# Mutational analysis of a minibinder against lipid A 3-O-deacylase

The starting design is a 74-residue, three-helix minibinder that lies across the β-strands of lipid A 3-O-deacylase from Rhodobacterales. All structures and binding outcomes described here come from computational prediction, not from experiment.

Target sequence: MQIKPLLAALFLMTSPAVAGDLAPDYAVLPLASHHYGDWGEEDGDDFNEFNPGLMFTWAERAYGLNYTFGAYRDSRSDTSLHLSAAKMWDIGPQAQAGIVGAYIHSFGDGYTGFAPSLQVSYKSVFLNAATGYDDGIYGVISTGIIIPLGR

Starting binder sequence: SEEELEARIREAEATADLIVDLYLAHVDDLDEIEATADGIEGFIEFMGPDMSKVARRVLQQIVRRLREYLAAQQ

The center of the interface is largely hydrophobic. Binder helix 2 sets T36, I40 and F43 against a strand surface formed by target V125, L127, I141, T143 and I145. Binder I19 in helix 1 and L59 and I62 in helix 3 converge on target L31, while binder Y23 covers target S124, I145 and I147.

Around this center, binder A12, T15, A55 and V58 meet the target loop that carries E49 and F50, and binder L18, L22 and H26 touch the target's N-terminal helix. Binder E32 hydrogen-bonds to target S124, and binder D50 and S52 make backbone hydrogen bonds to target H34 and E49, respectively. Each variant is compared with the baseline, the best design up to that point, beginning with this one.

## 1. Y23I

Y23I, in binder helix 1, sends computed binding sharply down. The tyrosine lies against target S124, I145 and I147, whereas the isoleucine variant cannot be placed reliably on the target. Isoleucine branches at its β-carbon, close to the backbone, and that shape may suit this helical site poorly. The starting design remains the baseline.

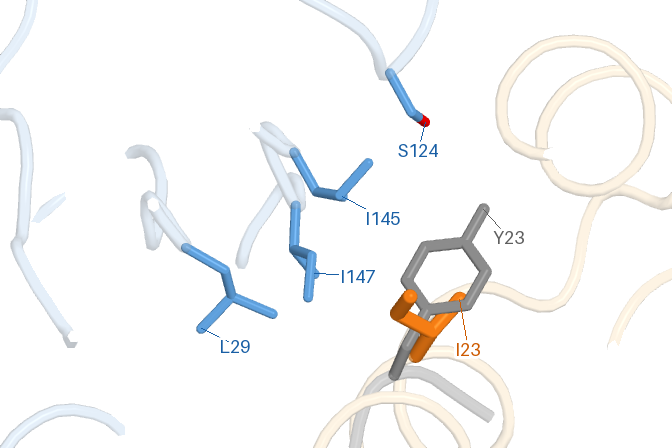
Binder mutation Y23I, with the old side chain in gray, the new one in orange, and target L29, S124, I145 and I147 in blue. The close-ups each come from a single predicted structure, whose polar contacts are dashed; the discussion ignores those that don't recur across predictions.

## 2. A35W

With A35W in helix 2, computed binding goes down. Alanine touches only target K123. Tryptophan keeps that contact, reaches target Y122 and V125, and hydrogen-bonds to the Y122 backbone. The added contacts do not explain the decline, although fitting so large a ring beside the target loop may cost more than it returns. Alanine stays.

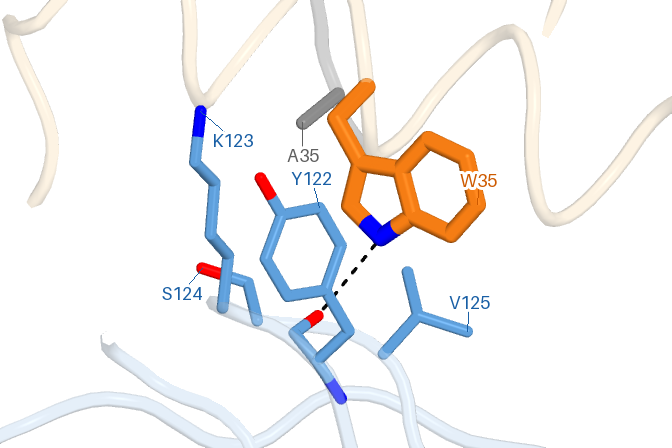
Binder mutation A35W beside target Y122, K123, S124 and V125.

## 3. T36V

The helix 2 mutation T36V lowers computed binding steeply. Threonine rests on target V125 and I145, and with valine no dependable complex emerges. The two side chains are nearly the same size, differing by a hydroxyl in place of a methyl. This suggests that the hydroxyl matters, though it shows no hydrogen bond to the target. The baseline keeps T36.

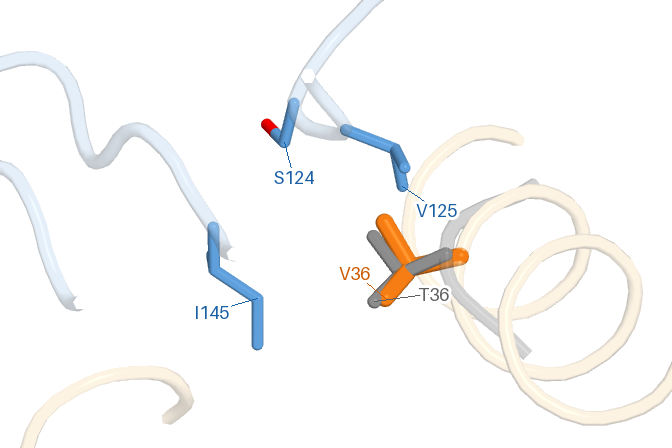
Binder mutation T36V with target S124, V125 and I145.

## 4. I40L

Computed binding goes up with I40L, also in helix 2. Isoleucine contacts target I145, and leucine holds that contact while extending to target L31. Moving the branch one carbon farther from the backbone probably fits the hydrophobic strand surface better, and leucine is also generally more favorable in a helix. I40L is carried forward in the new baseline.

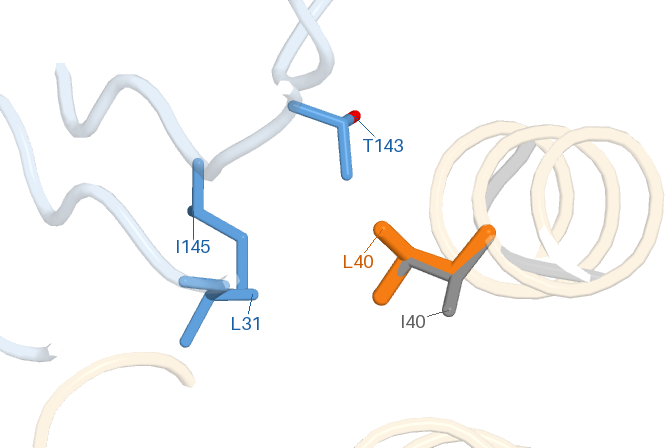
Binder mutation I40L near target L31, T143 and I145.

## 5. F43L

One turn farther along helix 2, F43L brings a large drop in computed binding. Phenylalanine spans target L127, I141 and T143, but the leucine variant has no well-defined binding position. A broad, flat ring can cover neighboring strands in a way that a smaller aliphatic group presumably cannot. The mutation is not kept.

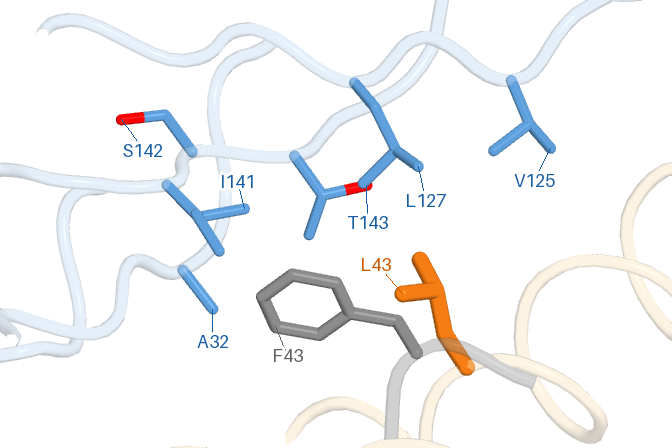
Binder mutation F43L and the target surface around L127, I141 and T143.

## 6. I19V

I19V shortens a helix 1 side chain by one carbon, and computed binding rises sharply. Isoleucine touches target L31, whereas valine touches target L29. Elsewhere, binder E11 gains a hydrogen bond to the backbone of target M1, binder T15 moves from target P52 to M1, and binder V27 reaches target P148. Binder L22 loses its contact with target L29, and binder E32 lies less closely against target S124.

The smaller side chain may let helix 1 settle more comfortably, but the gain cannot be assigned to any single contact. The baseline now carries I19V and I40L.

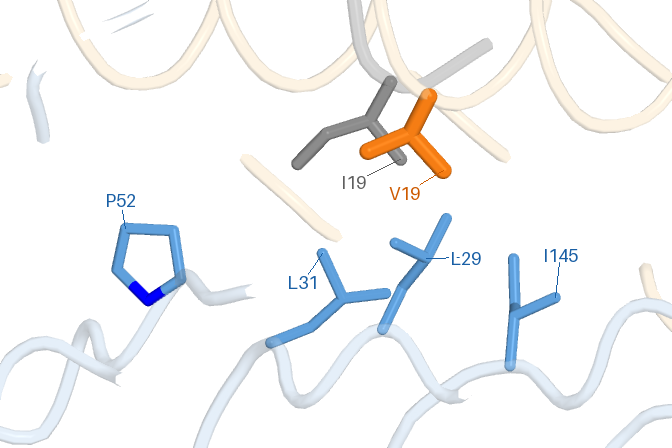
Binder mutation I19V among target L29, L31, P52 and I145.

## 7. E32H

For E32H in helix 2, computed binding falls. Glutamate touches target K123 and hydrogen-bonds to target S124. Histidine preserves both interactions and adds a hydrogen bond to target Q94, while helix 1 loses its contacts with target M1. One possible cause is the removal of a negative charge beside the target lysine, which the added hydrogen bond may not offset. E32 is retained.

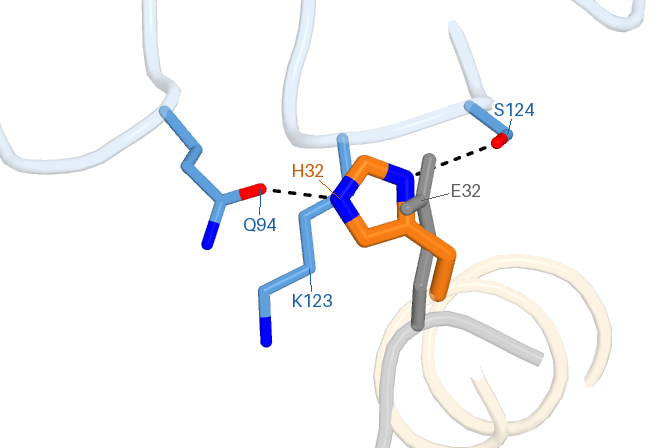
Binder mutation E32H with target Q94, K123 and S124.

## 8. A55R

Introducing A55R in helix 3 drives computed binding far down. Alanine sits against target E49, and the arginine variant yields no trustworthy placement. A positive charge near a glutamate might look attractive, but the helix probably passes too close to the target loop to admit a long side chain. The baseline is unchanged.

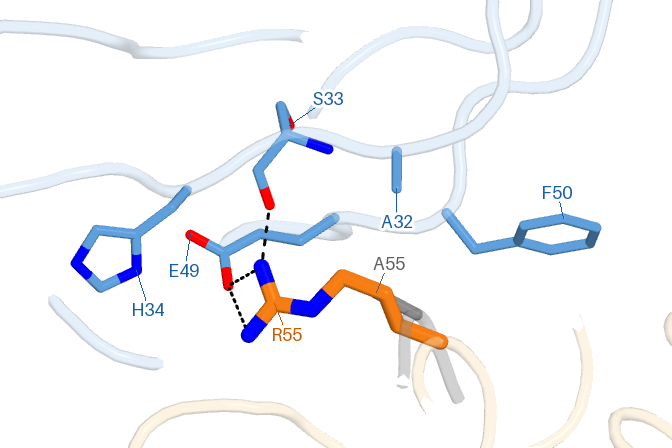
Binder mutation A55R near target H34, E49 and F50.

## 9. Y23L

Y23L in helix 1 leaves computed binding about level. In this baseline, tyrosine hydrogen-bonds to target S124 and lies against S124, I145 and I147, all of which leucine only grazes. Binder T36 also shifts from target I145 to S124.

The ring and its hydrogen bond therefore appear dispensable here. The contrast with Y23I points to side-chain shape, although the two mutations are made on different baselines. With no gain from leucine, tyrosine stays.

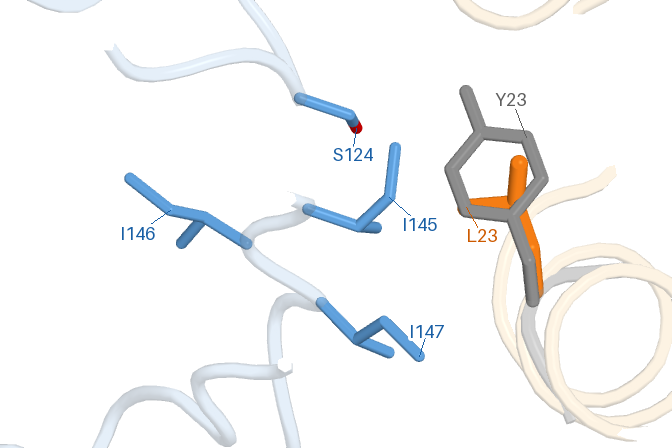
Binder mutation Y23L alongside target S124, I145 and I147.

## 10. A55I

Computed binding drops steeply with A55I in helix 3. In place of the alanine contact with target E49, there is no reliable bound arrangement to inspect. Isoleucine is uncharged yet fares as arginine does, which makes bulk a likelier explanation than charge. The variant is set aside.

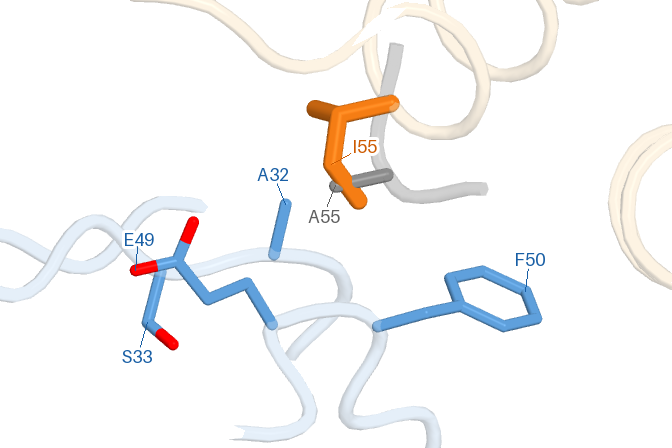
Binder mutation A55I with target A32, S33, E49 and F50.

## 11. A12D

After A12D in helix 1, computed binding is essentially unchanged. Aspartate keeps the contact that alanine makes with target F50 and adds a salt bridge to target R73. Helix 1 also gains contacts with target L7, L31 and P52 while losing those with M1 and L29. The salt bridge may only repay the cost of drawing charged groups out of water. A12 remains in the baseline.

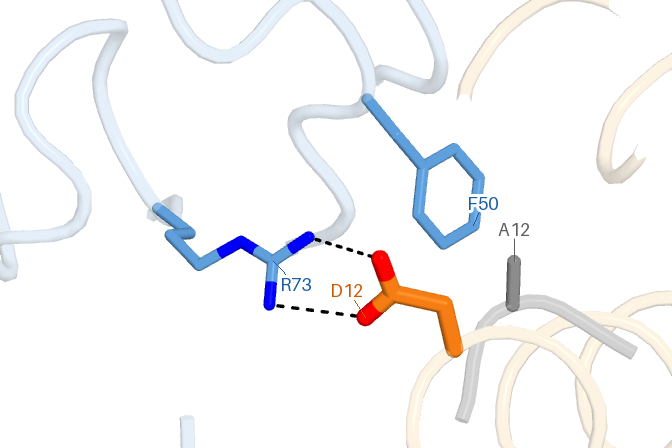
Binder mutation A12D beside target F50 and R73.

## 12. F43R

F43R in helix 2 takes computed binding down by a wide margin. Phenylalanine covers target L127, I141 and T143, of which arginine retains only L127. The hydrogen bonds from binder E11 to target M1 and from binder Y23 to target S124 also disappear. Together with F43L, this suggests that the mostly nonpolar patch favors a broad, uncharged ring. Phenylalanine is kept.

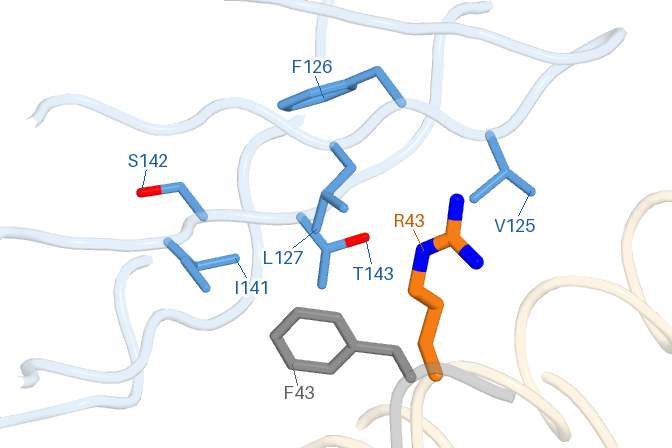
Binder mutation F43R and nearby target residues, including L127, I141 and T143.

## 13. A55K

With A55K in helix 3, computed binding goes down sharply. Alanine fits against target E49, but the lysine variant cannot be positioned with any certainty, so there is no evidence of a salt bridge. Arginine, isoleucine and lysine differ in shape and chemistry, yet all are much larger than alanine, implying a tight space. The baseline retains A55.

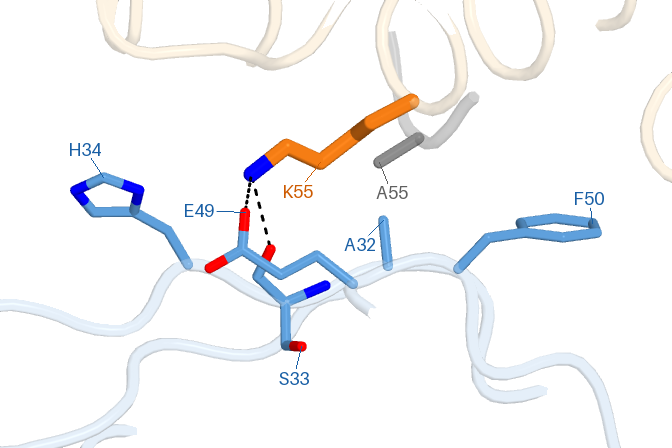
Binder mutation A55K with target A32, S33, H34, E49 and F50.

## 14. L40V

L40V in helix 2 causes a large fall in computed binding. Leucine rests on target I145 in this baseline, while valine makes only marginal contact with target V125 and I145. Binder M47 also loses target I141, and helix 1 loses target M1. The order of leucine, then isoleucine, then valine is consistent with a site that needs reach and disfavors β-branching. L40 stays.

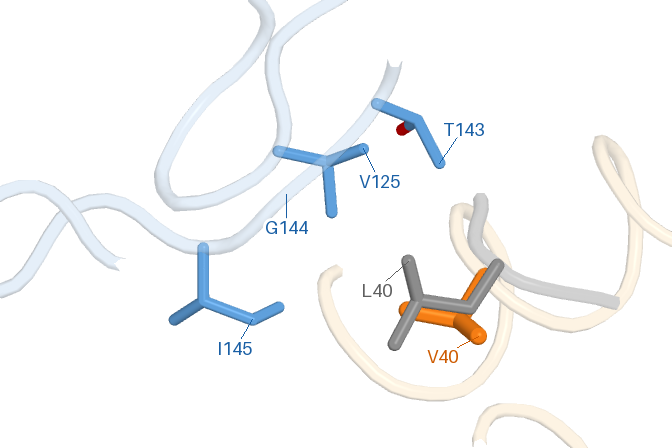
Binder mutation L40V near target V125, T143 and I145.

## 15. V58G

V58G removes a side chain from helix 3, and computed binding goes up. Valine lies against target F50, which glycine scarcely reaches. Meanwhile, binder V19 and L40 regain contact with target L31 and binder T15 returns to target P52, as helix 1 gives up contacts with target M1 and L29.

Glycine usually destabilizes a helix, but less bulk beside target F50 may let the binder seat better. Similar shifts accompany E32H without a benefit, so these contacts alone do not explain the rise. V58G joins the baseline.

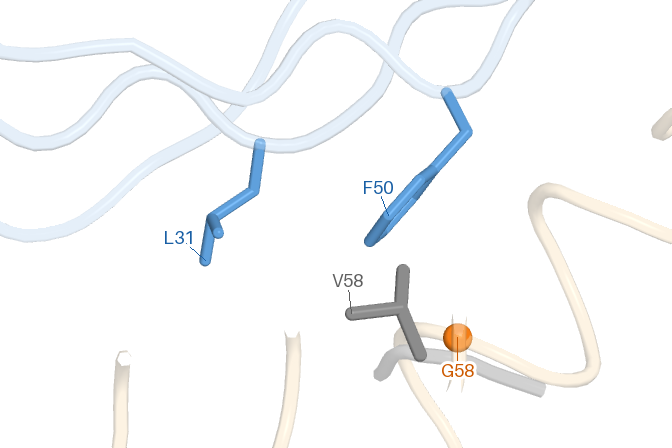
Binder mutation V58G with target L31 and F50.

## 16. L18Y

Computed binding holds roughly steady with L18Y in helix 1. Leucine touches target I3, and tyrosine reaches both I3 and L7 in the same target helix. Binder L22 gains a contact with target L29, but binder D50 loses its backbone hydrogen bond to target H34. These changes may cancel, or this peripheral site may contribute little. The mutation is not carried forward.

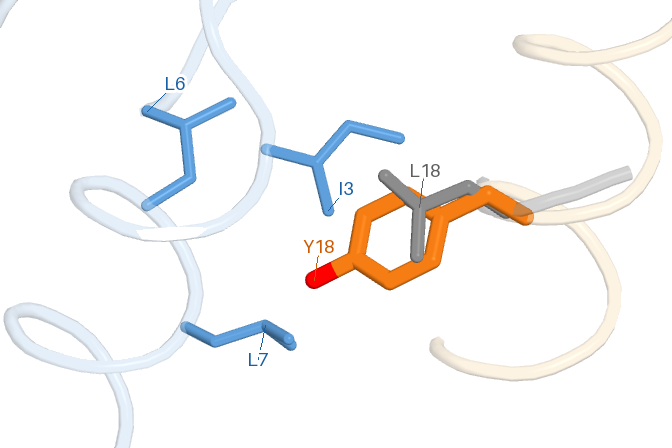
Binder mutation L18Y beside target I3, L6 and L7.

## Final design and target preferences

The best design combines I19V, I40L and V58G. Its computed binding is far above that of the starting design, and its interface is predicted with confidence.

Final binder sequence: SEEELEARIREAEATADLVVDLYLAHVDDLDEIEATADGLEGFIEFMGPDMSKVARRGLQQIVRRLREYLAAQQ

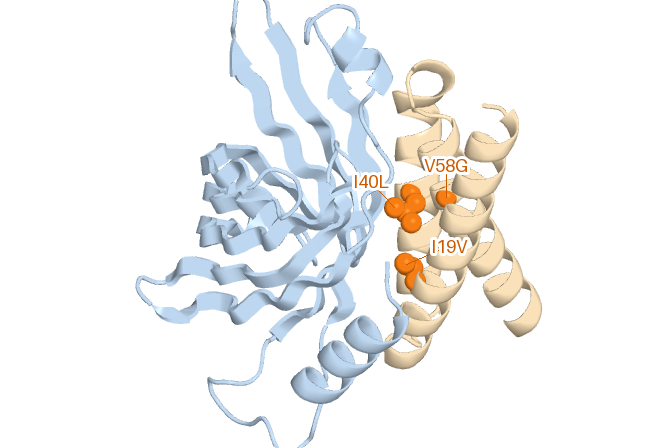
The whole final complex, with the target in pale blue, the binder in pale orange, and the side chains that differ from the start as orange spheres.

The predictions favor a binder whose helix 2 closely matches the target's hydrophobic strands. That means phenylalanine at binder position 43 over target L127, I141 and T143, leucine at 40 reaching target L31 and I145, and threonine at 36 against target V125 and I145. At the polar edge by target K123 and S124, glutamate is preferred to histidine at binder position 32.

Elsewhere, the predictions favor smaller binder residues: valine at 19 by target L31, alanine at 35 by target K123, and alanine at 55 and glycine at 58 beside the target loop carrying E49 and F50. Binder position 23 accepts tyrosine or leucine, while extra contacts from positions 12 and 18 bring no clear predicted gain.

The binder changes to avoid are bulky residues at 35 or 55, leucine or arginine at 43, valine at 36 or 40, and isoleucine at 23. Overall, predicted binding to this target appears to depend more on side chains of fitting size and shape than on added hydrogen bonds or charge pairs.